Researcher: The target is the HTH-type transcriptional repressor YtrA, from Bacillota.

Target sequence: MLFSISPRNPVPLYQQIVEQIRAKILAGELPPGSQLPSIRELAKELTTSMITTKRAYLELEKEGLLITRPGLGTFVAGVRPEMVASLKQARVKEHLQAAIQEARRVGMQDQELRALLEELLEWGGEPPG

Starting minibinder sequence: SPLSPEAVRRFMEILRELLPLAPRMELSELWDLLNRLVEERTGMPPMTFQRRLEDQDPEMADIMASELSGGAAALAGLMRRMVAAWERRQ

Modeller: All the structures and changes in binding here come from prediction, not measurement.

Researcher: What does A61K, in helix 4 of the binder, do?

Modeller: It is predicted to bind more weakly than the starting sequence. Neither can be placed reliably on the target, so contacts offer no explanation. The start remains the parent sequence, which only a better variant replaces.

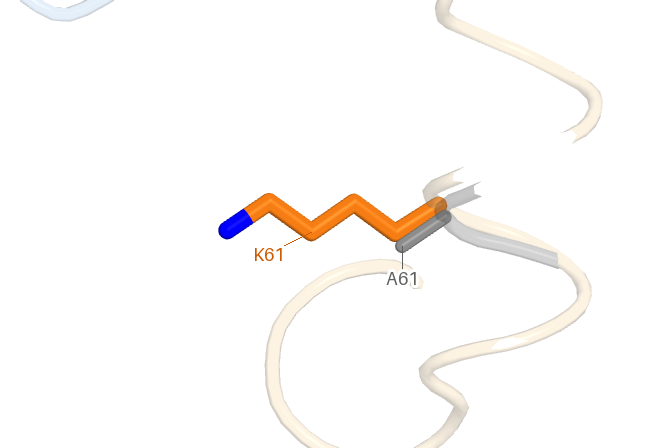
A61K, with the old binder laid onto the new pose, the old side chain gray and the new one orange; target residues, blue in close-ups, are too distant to be drawn. These views use one predicted model apiece and draw its polar contacts as dashes; the text goes by what most predictions agree on, which may be fewer bonds.

Researcher: And M47E, in helix 3?

Modeller: Predicted affinity is far higher, and this becomes the parent sequence. The binder now has a well-defined placement. E47 rests against target L13, T48 and S49, and hydrogen-bonds to the S49 backbone and the S49 and T52 side chains. A carboxylate accepts hydrogen bonds far better than methionine, which probably lets it anchor the binder here.

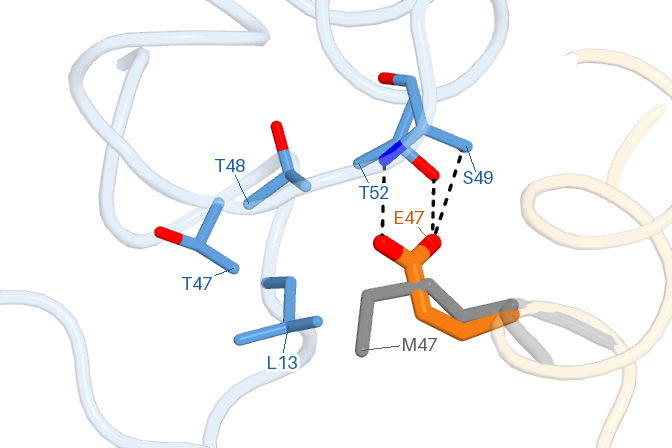
M47E with target L13, T47, T48, S49 and T52.

Researcher: How does D62W, in helix 4, fare?

Modeller: It is predicted to destabilize the complex severely. D62 forms a salt bridge with target R40, whereas the tryptophan variant has no dependable binding mode. Both the lost charge and the added bulk could contribute.

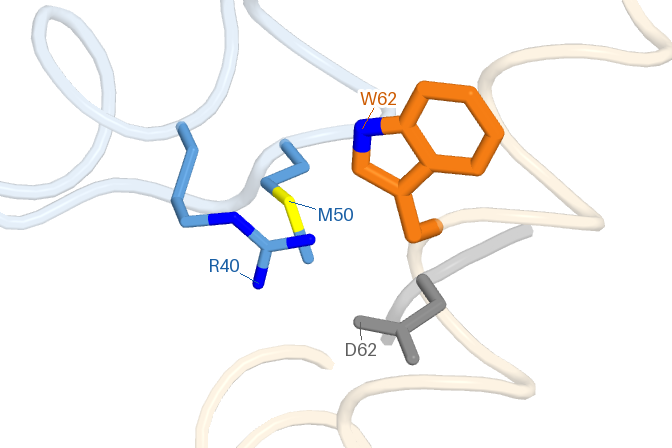
D62W with target R40 and M50.

Researcher: What about E47L in helix 3 with S66E in the loop after helix 4?

Modeller: The pair is strongly disfavored by the calculation, and the placement becomes uncertain. Leucine cannot reproduce the glutamate's hydrogen bonds to target S49 and T52. That is a plausible cause, but S66, whose backbone bonds to target K54 in the parent sequence, changes too.

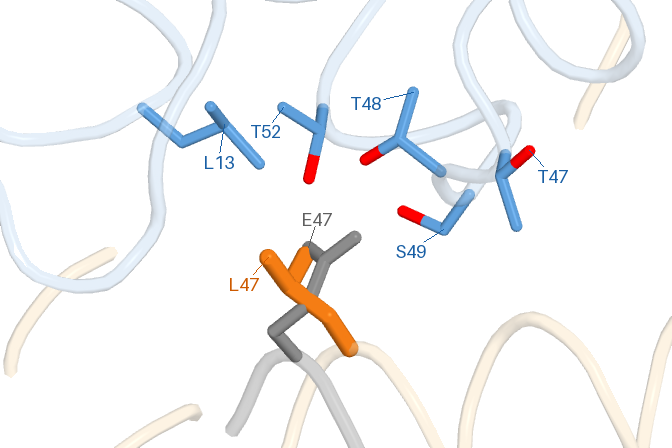
E47L with target L13, T47, T48, S49 and T52.

Researcher: And S28L in helix 2 together with A65G in helix 4?

Modeller: This variant is predicted to bind far more weakly, with no settled position on the target. In the parent sequence, S28 grazes target R55, while A65 lies at the edge of target I39, R40 and M50. Glycine may loosen helix 4, though its effect cannot be separated from the leucine's.

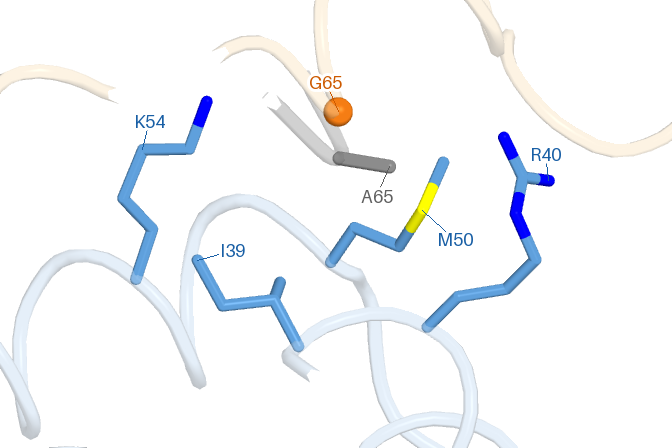
A65G with target I39, R40, M50 and K54.

Researcher: What happens with A61Q in helix 4 and S69H in the following loop?

Modeller: They underperform badly in silico. A61 lightly contacts target R40 and M50, and S69 brushes target L58, E61 and T68. With both enlarged, no reliable complex emerges. Crowding is possible at either site, but such faint contacts do not establish a cause.

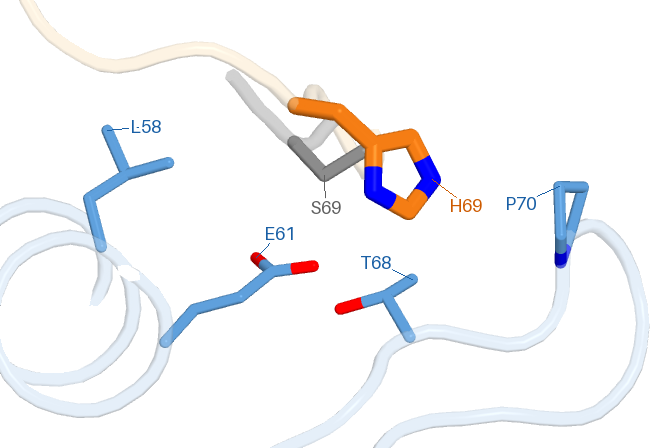
S69H with target L58, E61, T68 and P70.

Researcher: What does A65W do alone, in helix 4?

Modeller: Predicted affinity is much lower. Alanine just reaches target I39, R40 and M50, and with tryptophan the binder's position is unresolved. The space beside those residues may be too tight for an indole ring.

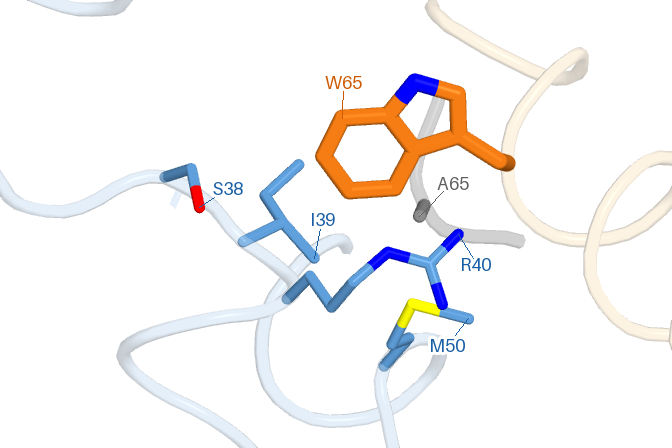
A65W with target S38, I39, R40 and M50.

Researcher: How about E26Y, in the loop before helix 2?

Modeller: It is predicted to bind much more weakly. E26 has only a glancing contact with target K62, and tyrosine finds no consistent partner. Losing a negative charge near that lysine may matter, although the contact alone hardly explains so large a drop.

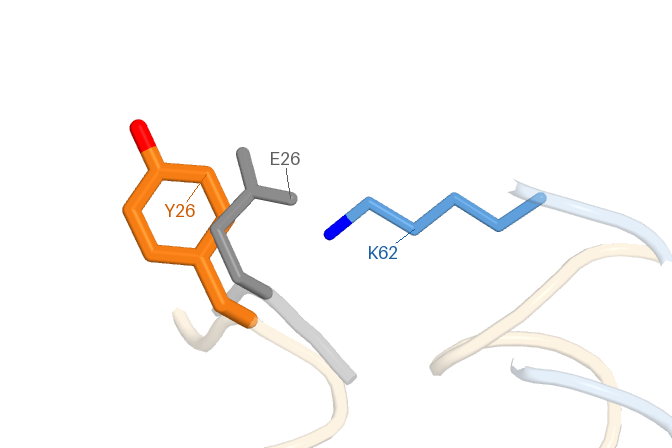
E26Y with target K62.

Researcher: And W31E, in helix 2?

Modeller: The calculation strongly disfavors it. Tryptophan lies against target Y14, I51, T52 and R55, while the glutamate variant cannot be placed with confidence. A charge complementary to R55 seems a poor substitute for a broad aromatic surface.

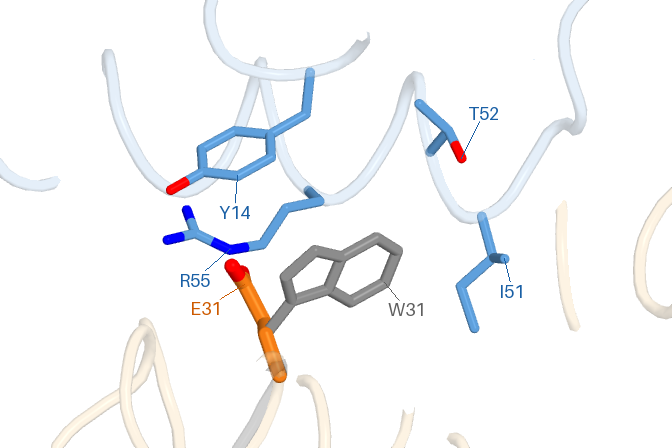
W31E laid onto the earlier design's pose, with target Y14, I51, T52 and R55.

Researcher: What comes of L27D in helix 2 plus S66F in the loop after helix 4?

Modeller: Predicted affinity is lower. L27's packing against target R55 and L58 disappears, as does S66's backbone bond to target K54, and neither replacement holds a steady contact. The binder shifts: D32 gains a salt bridge to target R55, and M64 and L68 meet target M50, but W31 leaves target Y14 and T52, and E47 stops packing against target T48. The gains apparently do not cover the losses.

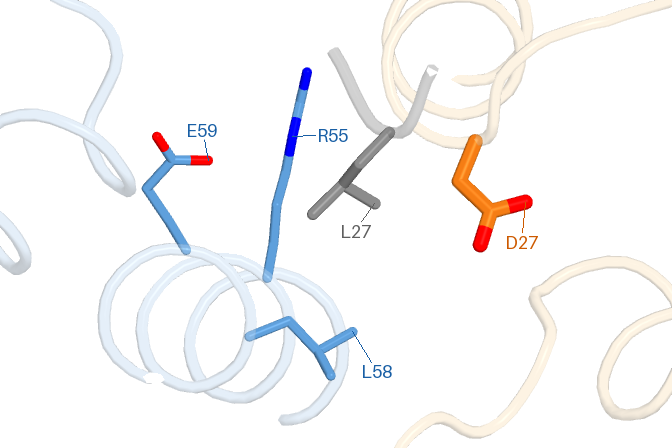
L27D with target R55, L58 and E59.

Researcher: What about M64F, in helix 4?

Modeller: It is predicted to destabilize the complex greatly. Methionine skims target I39, M50, I51 and K54, and phenylalanine leaves the binding mode undefined. A rigid ring may not fit where a flexible chain does.

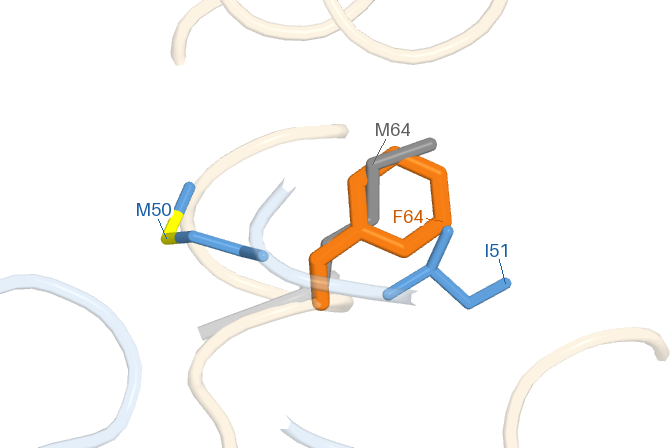
M64F with target M50 and I51.

Researcher: How do E47Y in helix 3 and L78W in helix 5 fare together?

Modeller: They underperform by a wide margin in silico, with no trustworthy placement. Tyrosine removes the carboxylate that bonds to target S49 and T52, and tryptophan adds bulk where leucine rests against target K54. Either mutation could be responsible.

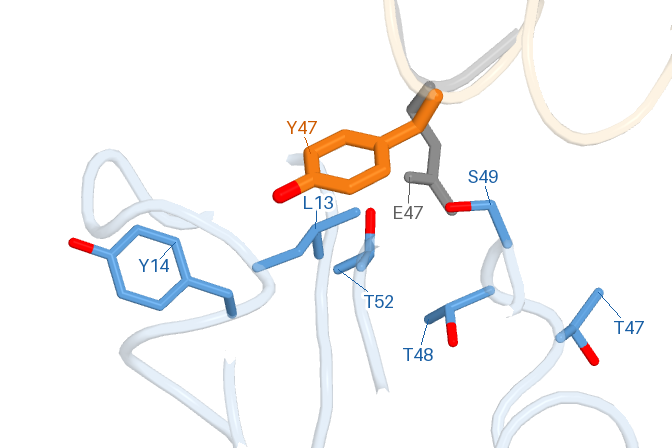
E47Y laid onto the earlier design's pose, with target L13, Y14, T47, T48, S49 and T52.

Researcher: And R51H, in helix 3?

Modeller: That variant is predicted to bind more weakly. Arginine runs along target T47, T48 and S49, whereas histidine only brushes T48 and S49. Binder E47 gains a hydrogen bond to target T48, but binder Q50 loses its bond to target S49. Histidine probably lacks the reach to cover this loop.

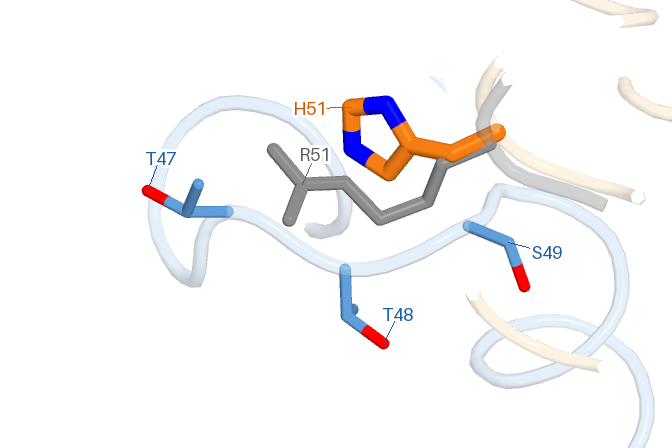
R51H with target T47, T48 and S49.

Researcher: What does S28Y do, in helix 2?

Modeller: It is heavily disfavored by the calculation. Serine sits just within reach of target R55, and with tyrosine no clear arrangement emerges. Limited room is a reasonable inference, consistent with the variant containing S28L.

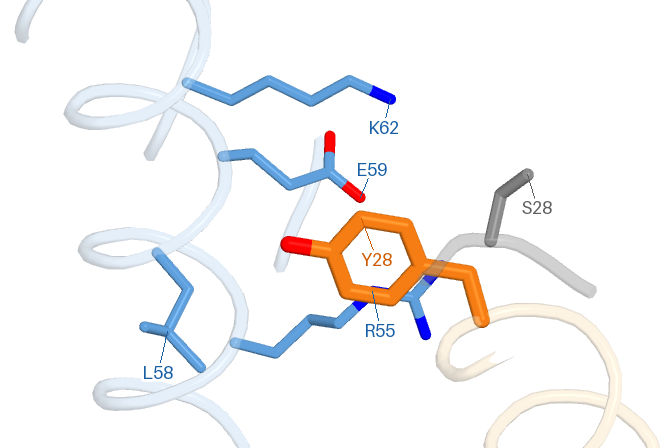
S28Y with target R55, L58, E59 and K62.

Researcher: How about L78M, in helix 5?

Modeller: It is predicted to bind more tightly, and joins M47E in the parent sequence. Leucine contacts target K54, while methionine reaches target I51 too, perhaps because it is longer and unbranched. Binder M64 gains a backbone hydrogen bond to target K54, A65 settles against target R40, and E67 against target I39. In exchange, target I51 loses its backbone bond to binder E54 and its packing with binder L75.

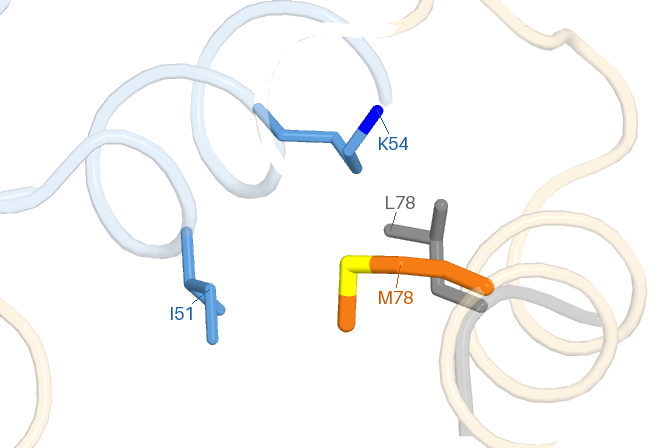
L78M with target I51 and K54.

Researcher: What happens with E47G in helix 3 and L75R in helix 5?

Modeller: Predicted affinity is far lower, and the placement is unreliable. Glycine removes the side chain that engages target L13, T48, S49 and T52, while arginine puts a charge where L75 grazes target L58. Every variant that gives up E47 fares poorly, though each carries another mutation as well.

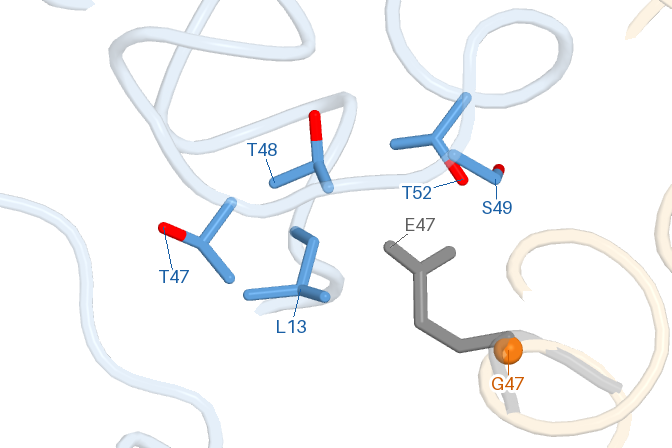
E47G laid onto the earlier design's pose, with target L13, T47, T48, S49 and T52.

Researcher: And E54Y in helix 3 with G70S in the loop before helix 5?

Modeller: Together they are predicted to destabilize the complex sharply, leaving no clear binding mode. In the parent sequence, E54 lies against target S49 and M50 and hydrogen-bonds to the M50 backbone, while G70's backbone bonds to target E61. Tyrosine may break the former bond, or serine may restrict a loop shape that glycine permits.

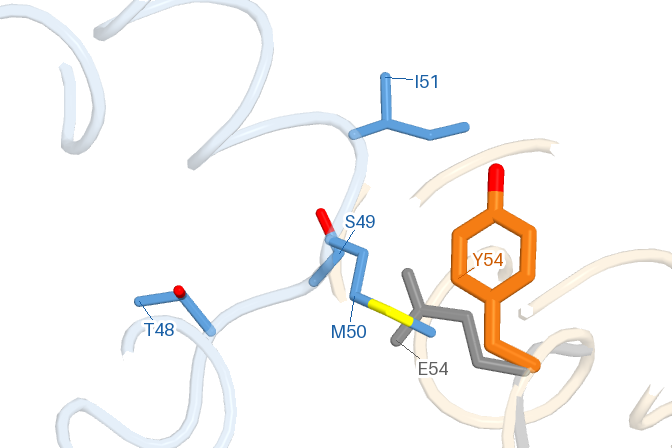
E54Y laid onto the earlier design's pose, with target T48, S49, M50 and I51.

Researcher: What about W31F in helix 2 with Q50Y in helix 3?

Modeller: This variant outperforms the parent sequence in silico, so both mutations are carried forward. Where tryptophan meets target Y14, I51, T52 and R55, phenylalanine meets R55 and L58. Y50 keeps the glutamine's contact with target I51 but not its hydrogen bond to target S49. Binder E26 gains a salt bridge with target K62, S28 bonds to target E59, and L27 trades target R55 for E59, while E67 leaves target G73. The smaller ring may let helix 2 sit closer, but neither mutation can be credited alone.

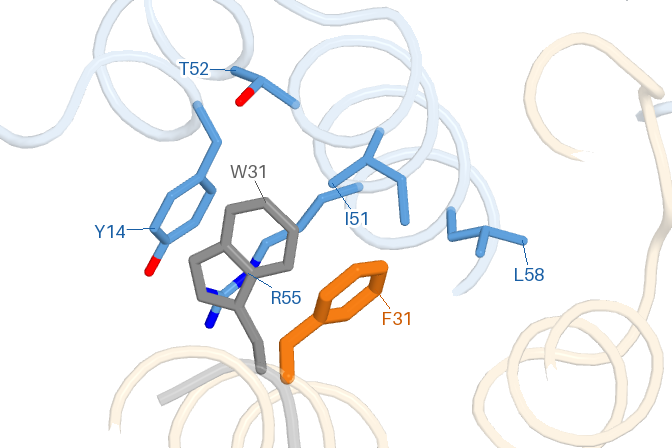
W31F with target Y14, I51, T52, R55 and L58.

Researcher: How do D32E in helix 2 and E54K in helix 3 fare?

Modeller: They are predicted to bind far more weakly, with no settled placement, and are not kept. D32 forms a salt bridge with target R55, and E54 accepts hydrogen bonds from the backbone of target M50 and I51. Lysine's side chain cannot accept such bonds, although lengthening D32 may also disturb the fit.

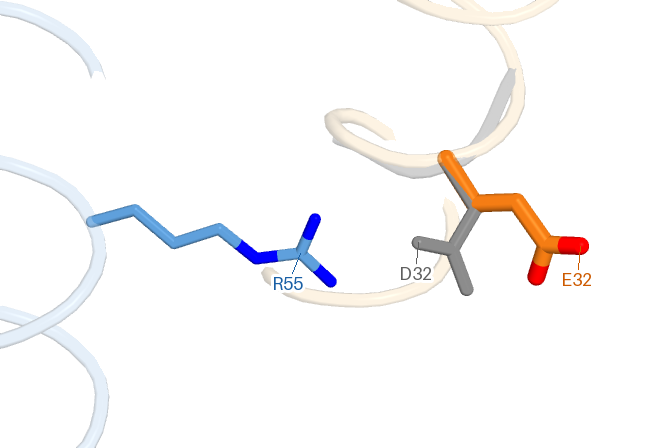
D32E laid onto the earlier design's pose, with target R55.

Researcher: Which sequence comes out best overall?

Modeller: The one carrying W31F, M47E, Q50Y and L78M. It has a confidently modelled interface and far higher predicted affinity than the start.

Its sequence: SPLSPEAVRRFMEILRELLPLAPRMELSELFDLLNRLVEERTGMPPETFYRRLEDQDPEMADIMASELSGGAAALAGMMRRMVAAWERRQ

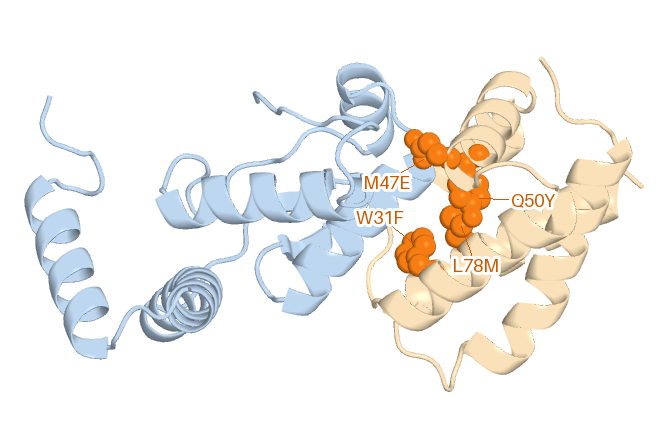
The whole final complex, with the target pale blue, the binder pale orange and side chains that differ from the start as orange spheres.

Researcher: What does this target want from a binder?

Modeller: Above all, the predictions favor glutamate at binder position 47, accepting hydrogen bonds from target S49 and T52. Along the same helix, they favor a long arginine at 51 covering target T47 to S49, and the best design has E54 bonding to the backbone of target M50 and I51.

Around that anchor, the favored design pairs acidic side chains with the target's basic ones: binder E26 with K62, D32 with R55 and D62 with R40. Nonpolar and aromatic side chains supply the packing, with L27 and F31 against target L58, Y50 against target I51, and a flexible M78 against target I51 and K54. The binder loop from S66 to G70 adds hydrogen bonds to target I39, K54, E61 and T74.

The predictions disfavor large rings in place of binder S28, M64 or A65, so a light contact need not mean spare room. They also disfavor an acid at position 31, and aromatics in place of E26 or D62. Keeping E54 looks prudent too, although that evidence comes only from paired mutations.